# Side-chain swaps in a nanobody against a bacterial STAS domain-containing protein

The starting design is a 125-residue nanobody that sits against its target, a bacterial STAS domain-containing protein, mainly through one framework face and the CDR3 loop.

Target sequence: MSNFTINTEKSADIFIVRSNGYLDENGGAAVFSAVNKELPAGCNKVILNLKESPVINSQGIAQIIELSEIIVDEKGGELAFVGLSDLTYGVFKMVGLLQMGNPFESETEAIEAMRQ

Starting nanobody: EVQLVESGGGVVQPGRSLRLSCAASGFSISDNEMHWVRQAPGKGLEWIGNIDSGGSTSYNPSLKSLVTISRDDSTNTLYLQMNSLRAEDTAIYYCARKVVIPRPGRKHDQVRIYWGKGTLVTVSS

Backbone model:
Amino acid sequence: MSNFTINTEKSADIFIVRSNGYLDENGGAAVFSAVNKELPAGCNKVILNLKESPVINSQGIAQIIELSEIIVDEKGGELAFVGLSDLTYGVFKMVGLLQMGNPFESETEAIEAMRQ
Amino acid sequence: EVQLVESGGGVVQPGRSLRLSCAASGFSISDNEMHWVRQAPGKGLEWIGNIDSGGSTSYNPSLKSLVTISRDDSTNTLYLQMNSLRAEDTAIYYCARKVVIPRPGRKHDQVRIYWGKGTLVTVSS
């Protein structure tokens, strides 16, 4: 049984979620829950750091899609993805996630882009 | 009823070629953006490529020289031709239908992905 862990951090007006483990139905739900429960009031900039989650399945994708729609469309916020593997990048592009959130190599790059 | 059924998988030796089929029902593949995706044991989903409603194809750059996507509109069937198969091509291969659903008054359209059940390809000597 793989361990799935999440670390969250608020950096000024940006909420950062760092996952570690397999982004299957359970992992995707954990990311979804962390954002939905812990996003600070008035915070609408989210970074999903998936560097330690290079493996994702179709159920995990569905959870990330739903979360992205809530952040960007319902809340009018901004979304960034950090550390996408080549495999995850291709699937995110296929399903339209890269039109909803911008990919970056590092949190530093994502933070700089979101504060401009 | 909308269905996607992949077939043509099985055990093949390295270096051989294999053609997979995806029989579609309940919709016309010629009106849809159709994709092939695979998942190797212990790995994540890997996008292979697509064919859009206009018949234009796009491929994963790392696989482009090894795969070809085509379709037969008269039989409503999508195909994936794979050449020079290697052990790392062992995977469950899925066809998928990408549907973009307009949402008036919203910033982004809704995207739905309909997956087939997959067909297993094992490349082994």

All structures and binding outcomes here are computed predictions, not laboratory measurements. Numbering runs sequentially along each chain and follows no antibody scheme.

The binder's His35, Val37 and Trp47 gather around target Met94. Binder Leu45 makes a backbone-to-backbone hydrogen bond with target Ile56, while binder Gln39, Glu46 and Trp115 meet target Tyr22, Leu87 and Ser58, respectively. CDR3 reaches target Asp73, Met94, Val95 and Met100. Each candidate carries swaps in the binder and is compared with the parent sequence, meaning the best design up to that point.

1. What does p.Ile113Val do, given that this CDR3 isoleucine rests against target Met94 and Val95? Result: The candidate ties in silico, and the parent sequence stays. Valine keeps Val95 but loses Met94, and binder Trp115 leaves target Ser58. A slightly smaller hydrophobic side chain appears sufficient here.

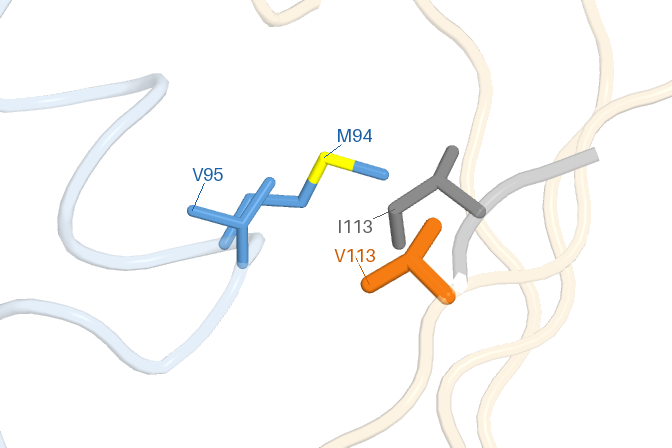
The p.Ile113Val swap beside target Met94 and Val95, with the old side chain gray, the new one orange and target residues blue. In every panel, a dashed line is a polar contact in that particular model; the text goes by what most predictions agree on, which may be fewer bonds.

2. How does p.Arg103Asn/p.Arg106His/p.Ile113Tyr fare? In CDR3, Arg103 forms a salt bridge with target Asp73, Arg106 grazes target Asp73 and Glu74, and Ile113 lies on target Met94 and Val95. Result: It underperforms badly in silico and is dropped. No reliable binding arrangement emerges, and the blame cannot be assigned to any single swap.

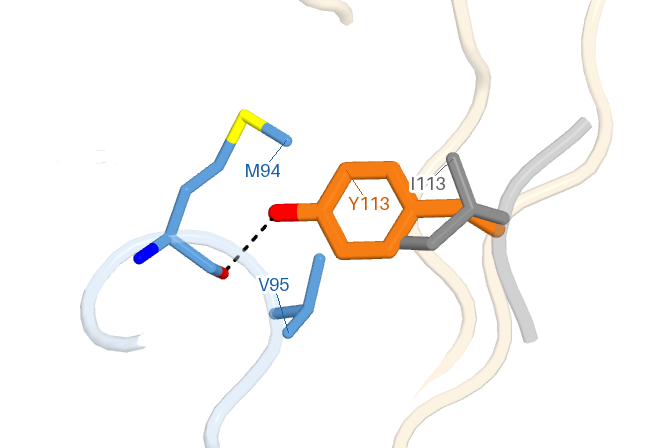
The p.Ile113Tyr swap with target Met94 and Val95.

3. What follows when p.Ile113Arg alone replaces the isoleucine touching target Met94 and Val95? Result: The predicted effect is strongly negative, so Ile113 stays. The nanobody cannot be placed with confidence. A plausible reason is that a long, charged side chain gives up water against this nonpolar patch without finding a compensating partner.

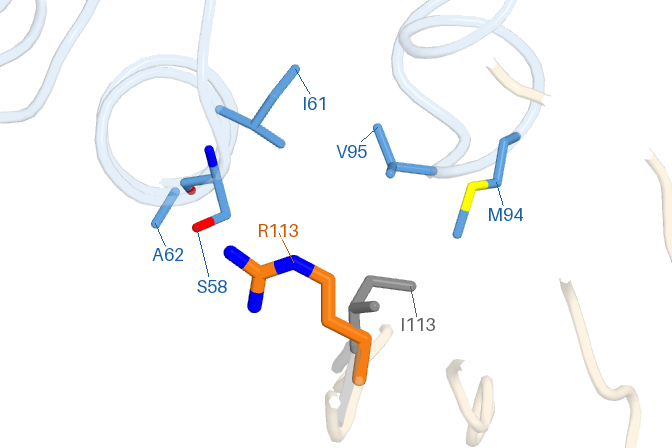
The p.Ile113Arg variant laid onto the parent's pose, with target Ser58, Ile61, Ala62, Met94 and Val95.

4. CDR3 Lys98 hydrogen-bonds to the backbone of target Met94. What is the effect of p.Lys98Ile? Result: The prediction is essentially unchanged, and the swap is not kept. Isoleucine packs against Met94, which binder Ile113 no longer touches. Binder His108 gains contacts with target Val72 and Asp73, and binder Arg103 adds packing on Asp73. These gains may offset the lost hydrogen bond.

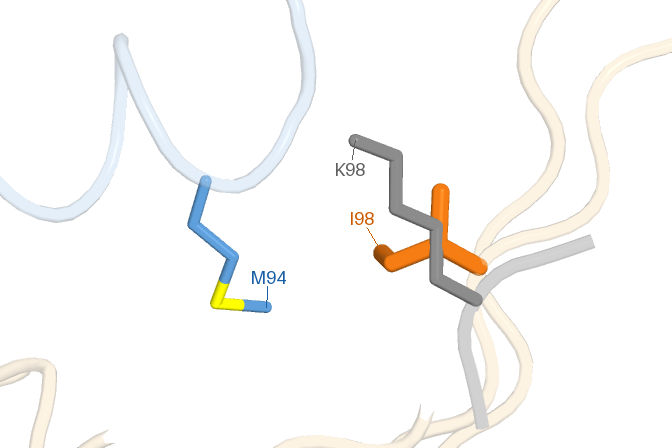
The p.Lys98Ile swap next to target Met94.

5. What happens when p.Arg103Ser replaces the CDR3 arginine that pairs with target Asp73? Result: This candidate outperforms in silico and becomes the parent sequence. Serine has no lasting target contact, and binder Ile113 loses target Met94. However, binder Gln110 now packs against target Glu69, and binder Arg112 forms a salt bridge with it. The benefit seems indirect, perhaps because the loop settles differently along that helix.

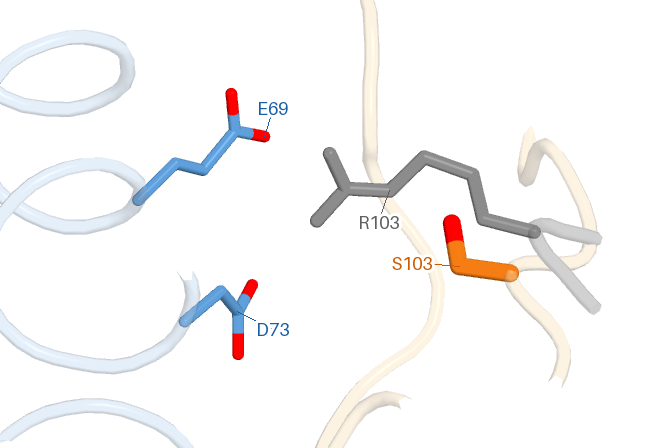
The p.Arg103Ser swap with target Glu69 and Asp73.

6. With Ser103 in place, binder Ile113 rests on target Val95. How does p.Ile113Arg behave in this setting? Result: It underperforms by a wide margin in silico and is discarded. Again there is no dependable pose. The same outcome in two backgrounds supports the inference that this nonpolar site is unsuited to arginine.

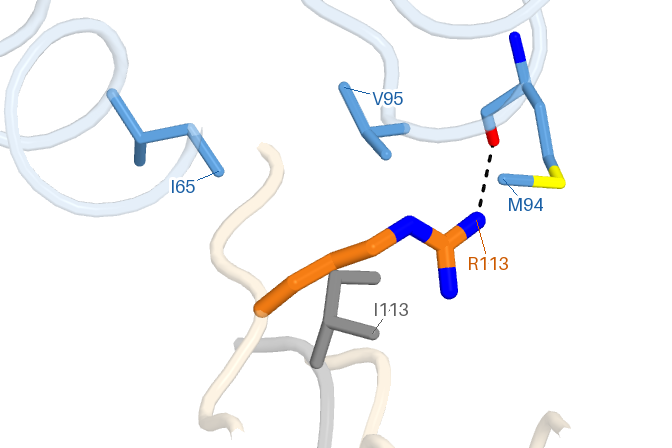
The p.Ile113Arg swap among target Ile65, Met94 and Val95.

7. What comes of p.Lys98Leu/p.His108Trp/p.Arg112Asn, all in CDR3? Lys98 bonds to the backbone of target Met94, and Arg112 pairs with target Glu69. His108 hydrogen-bonds to the target's Asp73 and Gln99 backbone and leans on its Met100. Result: A large negative effect is predicted, and the parent sequence stands. The complex is too uncertain for contacts to be read. Losing the salt bridge or adding tryptophan's bulk could matter, but the swaps are not separated.

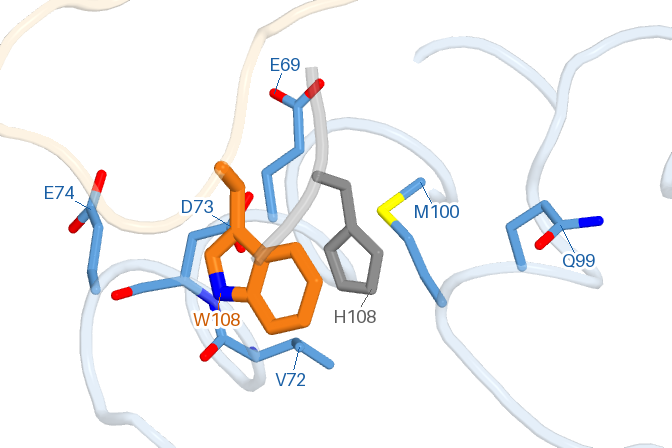
The p.His108Trp swap laid onto the parent's pose, near target Glu69, Val72, Asp73, Glu74, Gln99 and Met100.

8. Binder Arg112 makes a salt bridge with target Glu69. What does the charge-preserving p.Arg112Lys do? Result: The candidate underperforms in silico, so arginine remains. Lysine finds no steady partner, binder Gln110 loses Glu69, and binder Leu45 loses packing on target Ile56. Positive charge alone appears insufficient, and arginine's longer reach and broad hydrogen-bonding tip probably matter.

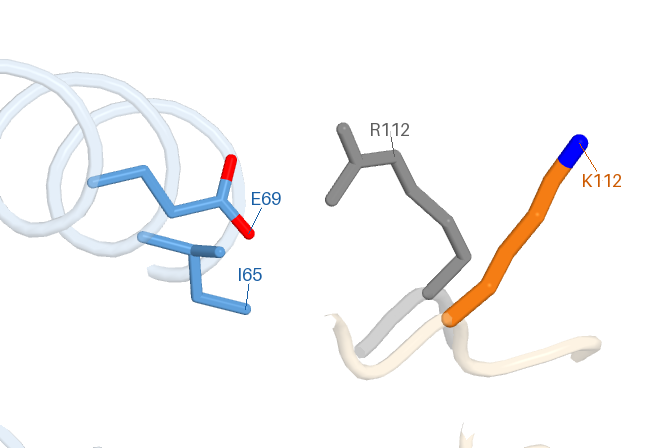
The p.Arg112Lys swap with target Ile65 and Glu69.

9. How does p.His108Ile fare, where the histidine hydrogen-bonds to target Asp73 and the Gln99 backbone and touches target Met100? Result: The predicted effect is positive, and the swap is carried forward. Isoleucine nestles among target Glu69, Val72, Asp73 and Met100. Binder Lys98 gains packing on target Val95, and binder Lys107 gains a backbone hydrogen bond to Asp73. Despite the nearby acids, the site seems to reward nonpolar packing, to which their carbon atoms can contribute.

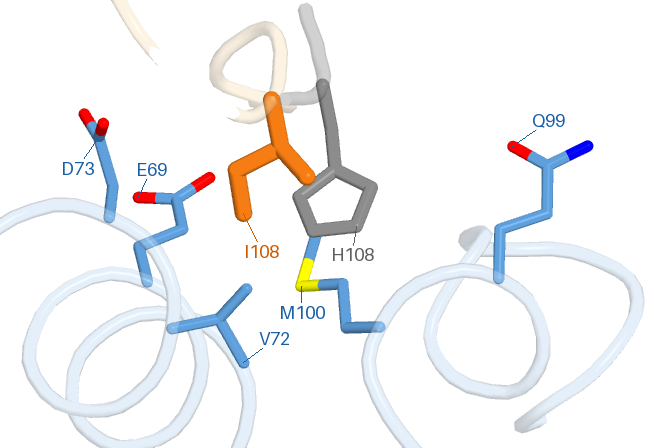
The p.His108Ile swap among target Glu69, Val72, Asp73, Gln99 and Met100.

10. In CDR3, Pro102 and Ser103 have no persistent target contact, while Ile113 touches target Val95. What does p.Pro102Leu/p.Ser103Arg/p.Ile113Met bring? Result: The combination outperforms in silico, and all three swaps enter the parent sequence. Leu102 makes no steady contact, Arg103 regains its salt bridge with target Asp73, and Met113 lies on Val95. Binder Trp115 also picks up target Met94. No swap can be credited alone, but Arg103 is evidently compatible with a better prediction in this changed loop.

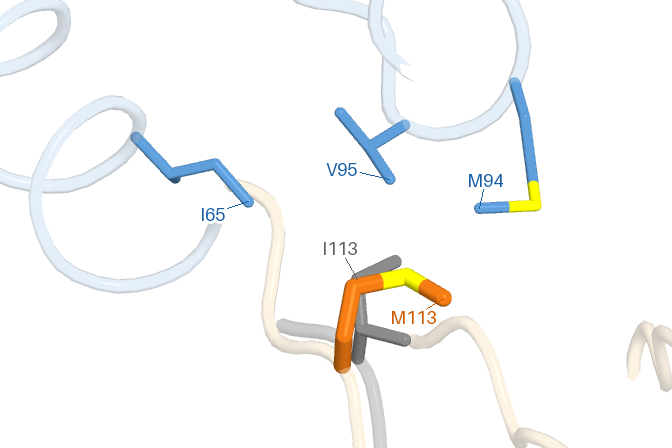
The p.Ile113Met swap beside target Ile65, Met94 and Val95.

11. CDR3 Arg106 now packs against target Asp73 and forms a salt bridge with it. What is the effect of p.Arg106Asn? Result: In silico the candidate underperforms severely and is set aside. Asparagine has no stable target contact, and binder Lys107 loses both target Val72 and its hydrogen bond to the backbone of target Gly77. A short, neutral side chain probably cannot hold this stretch of loop against the target.

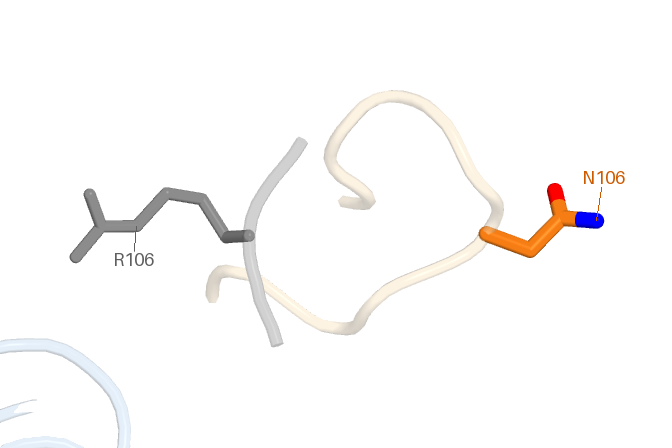
The p.Arg106Asn swap, with the old binder laid onto the new pose and no target residue near enough to draw.

12. What happens when p.Arg112Ile puts a branched hydrophobic residue in place of the arginine paired with target Glu69? Result: The predicted effect is large and negative, and Arg112 is retained. Isoleucine does not engage the target steadily, binder Gln110 leaves Glu69, and binder Lys107 loses its bond to target Gly77. Lacking both charge and reach, isoleucine seems unable to anchor the loop to the glutamate.

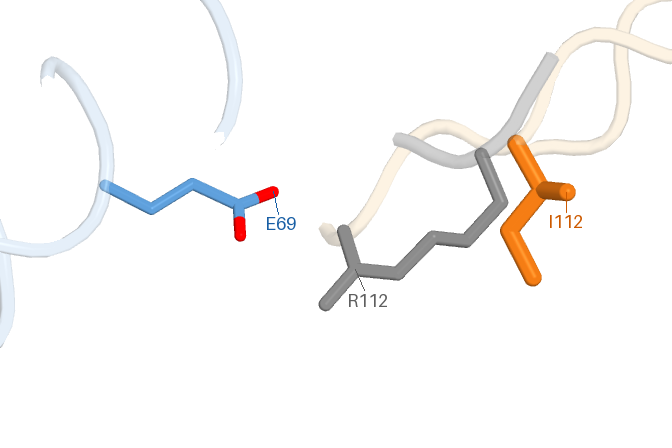
The p.Arg112Ile swap with target Glu69.

13. Binder Ile108 sits among target Glu69, Val72, Asp73 and Met100. How does p.Ile108Ala compare? Result: Alanine underperforms in silico and is not adopted. It only brushes Met100. This suggests that isoleucine's advantage over histidine comes from filling the site, which a lone methyl group cannot do.

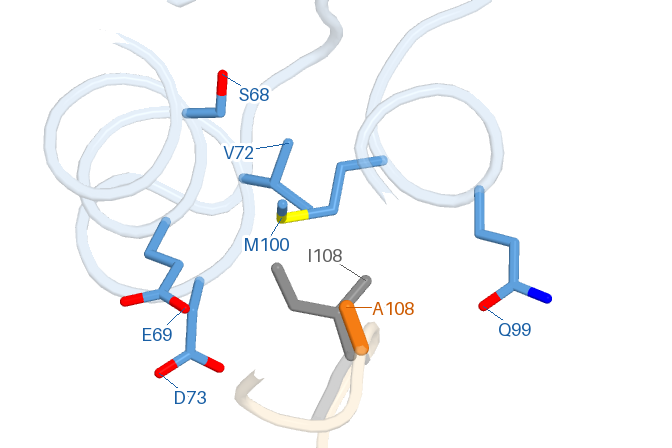
The p.Ile108Ala swap with target Ser68, Glu69, Val72, Asp73, Gln99 and Met100.

14. What does p.Lys98His do, where the lysine bonds to the backbone of target Met94 and lies against target Val95? Result: A strongly negative effect is predicted, so lysine stays. Histidine still touches Val95 but bonds to its backbone instead of Met94's. Binder Leu45 and Val111 gain packing on target Val91 and Met100, respectively, while binder Lys107 loses its bond to target Gly77. The rigid ring may shift the loop, although the contacts do not explain so large a drop.

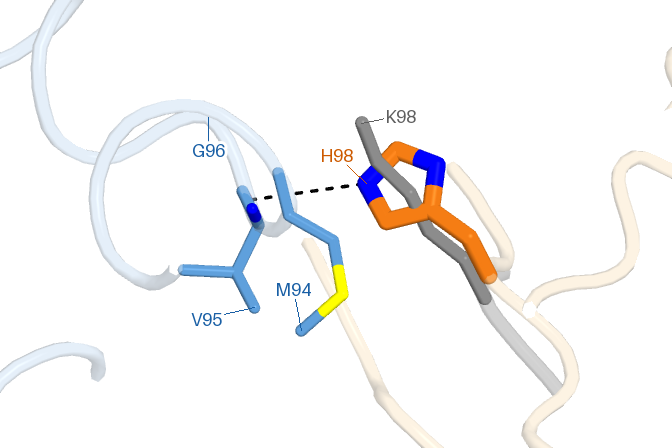
The p.Lys98His swap beside target Met94, Val95 and Gly96.

15. Binder Arg106 meets target Asp73 through both packing and charge. What follows from p.Arg106Leu? Result: The predicted effect is negative, leaving the parent sequence unchanged. Leucine keeps the packing but cannot form the salt bridge, and binder Lys107 loses its bond to target Gly77. The penalty is smaller than with asparagine, which suggests that packing and charge each contribute.

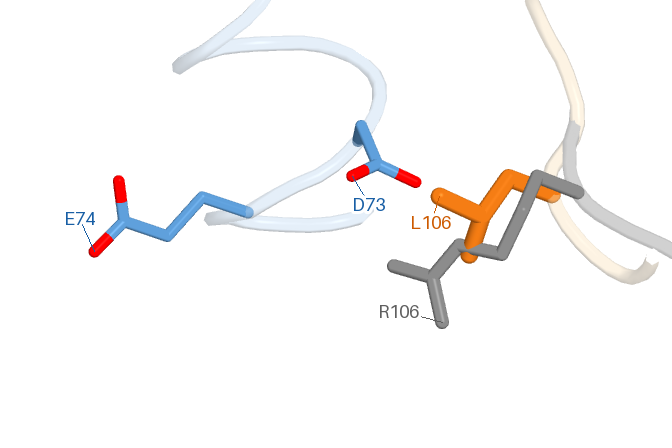
The p.Arg106Leu swap with target Asp73 and Glu74.

16. In CDR3, Gln110 rests on target Glu69, Arg112 pairs with that same glutamate, and Met113 touches target Val95. How does p.Gln110Asn/p.Arg112Tyr/p.Met113Val fare? Result: It underperforms heavily in silico and is rejected, with no trustworthy pose to inspect. Removing Arg112 is a reasonable suspect given the single swaps there, but the other changes may contribute.

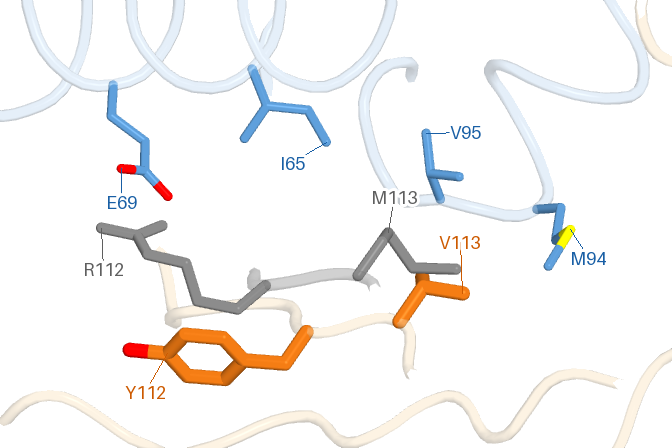
The p.Arg112Tyr/p.Met113Val swaps with target Ile65, Glu69, Met94 and Val95.

The best design overall is candidate 10: EVQLVESGGGVVQPGRSLRLSCAASGFSISDNEMHWVRQAPGKGLEWIGNIDSGGSTSYNPSLKSLVTISRDDSTNTLYLQMNSLRAEDTAIYYCARKVVILRPGRKIDQVRMYWGKGTLVTVSS

It differs from the start by p.Pro102Leu/p.His108Ile/p.Ile113Met, since position 103 has returned to arginine. It far outperforms the starting design in silico, and its interface is predicted with confidence.

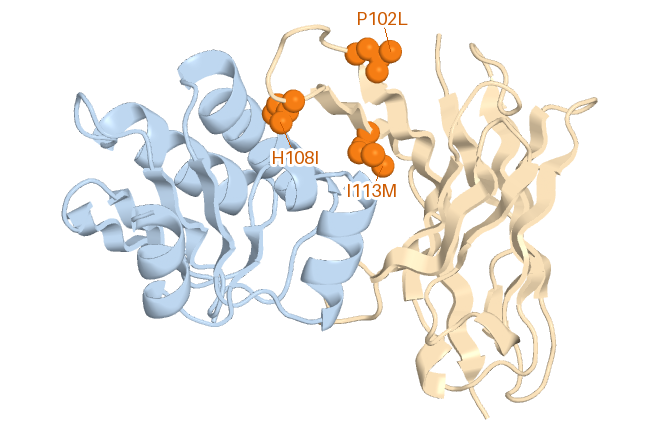
The whole final complex, with the target pale blue, the binder pale orange and the side chains that differ from the start as orange spheres.

For this target, the predictions favor a binder that covers the nonpolar patch at target Met94 and Val95 while engaging the acidic helix bearing Glu69 and Asp73. Binder His35, Val37, Trp47 and Trp115 surround Met94, and binder Leu45 pairs with the backbone of target Ile56, although no swap tests these positions.

Along the acidic helix, the predictions favor arginine at binder positions 106 and 112, with a space-filling aliphatic residue such as isoleucine at 108. Binder position 113 suits a nonpolar side chain: isoleucine and valine tie, and methionine appears in the best design. At 98, lysine serves and isoleucine matches it in the starting background, while the preference at 103 may depend on the surrounding loop. The choices to avoid, by these predictions, are arginine at 113, histidine at 98, alanine at 108, neutral replacements at 106, and giving up Arg112, even for lysine.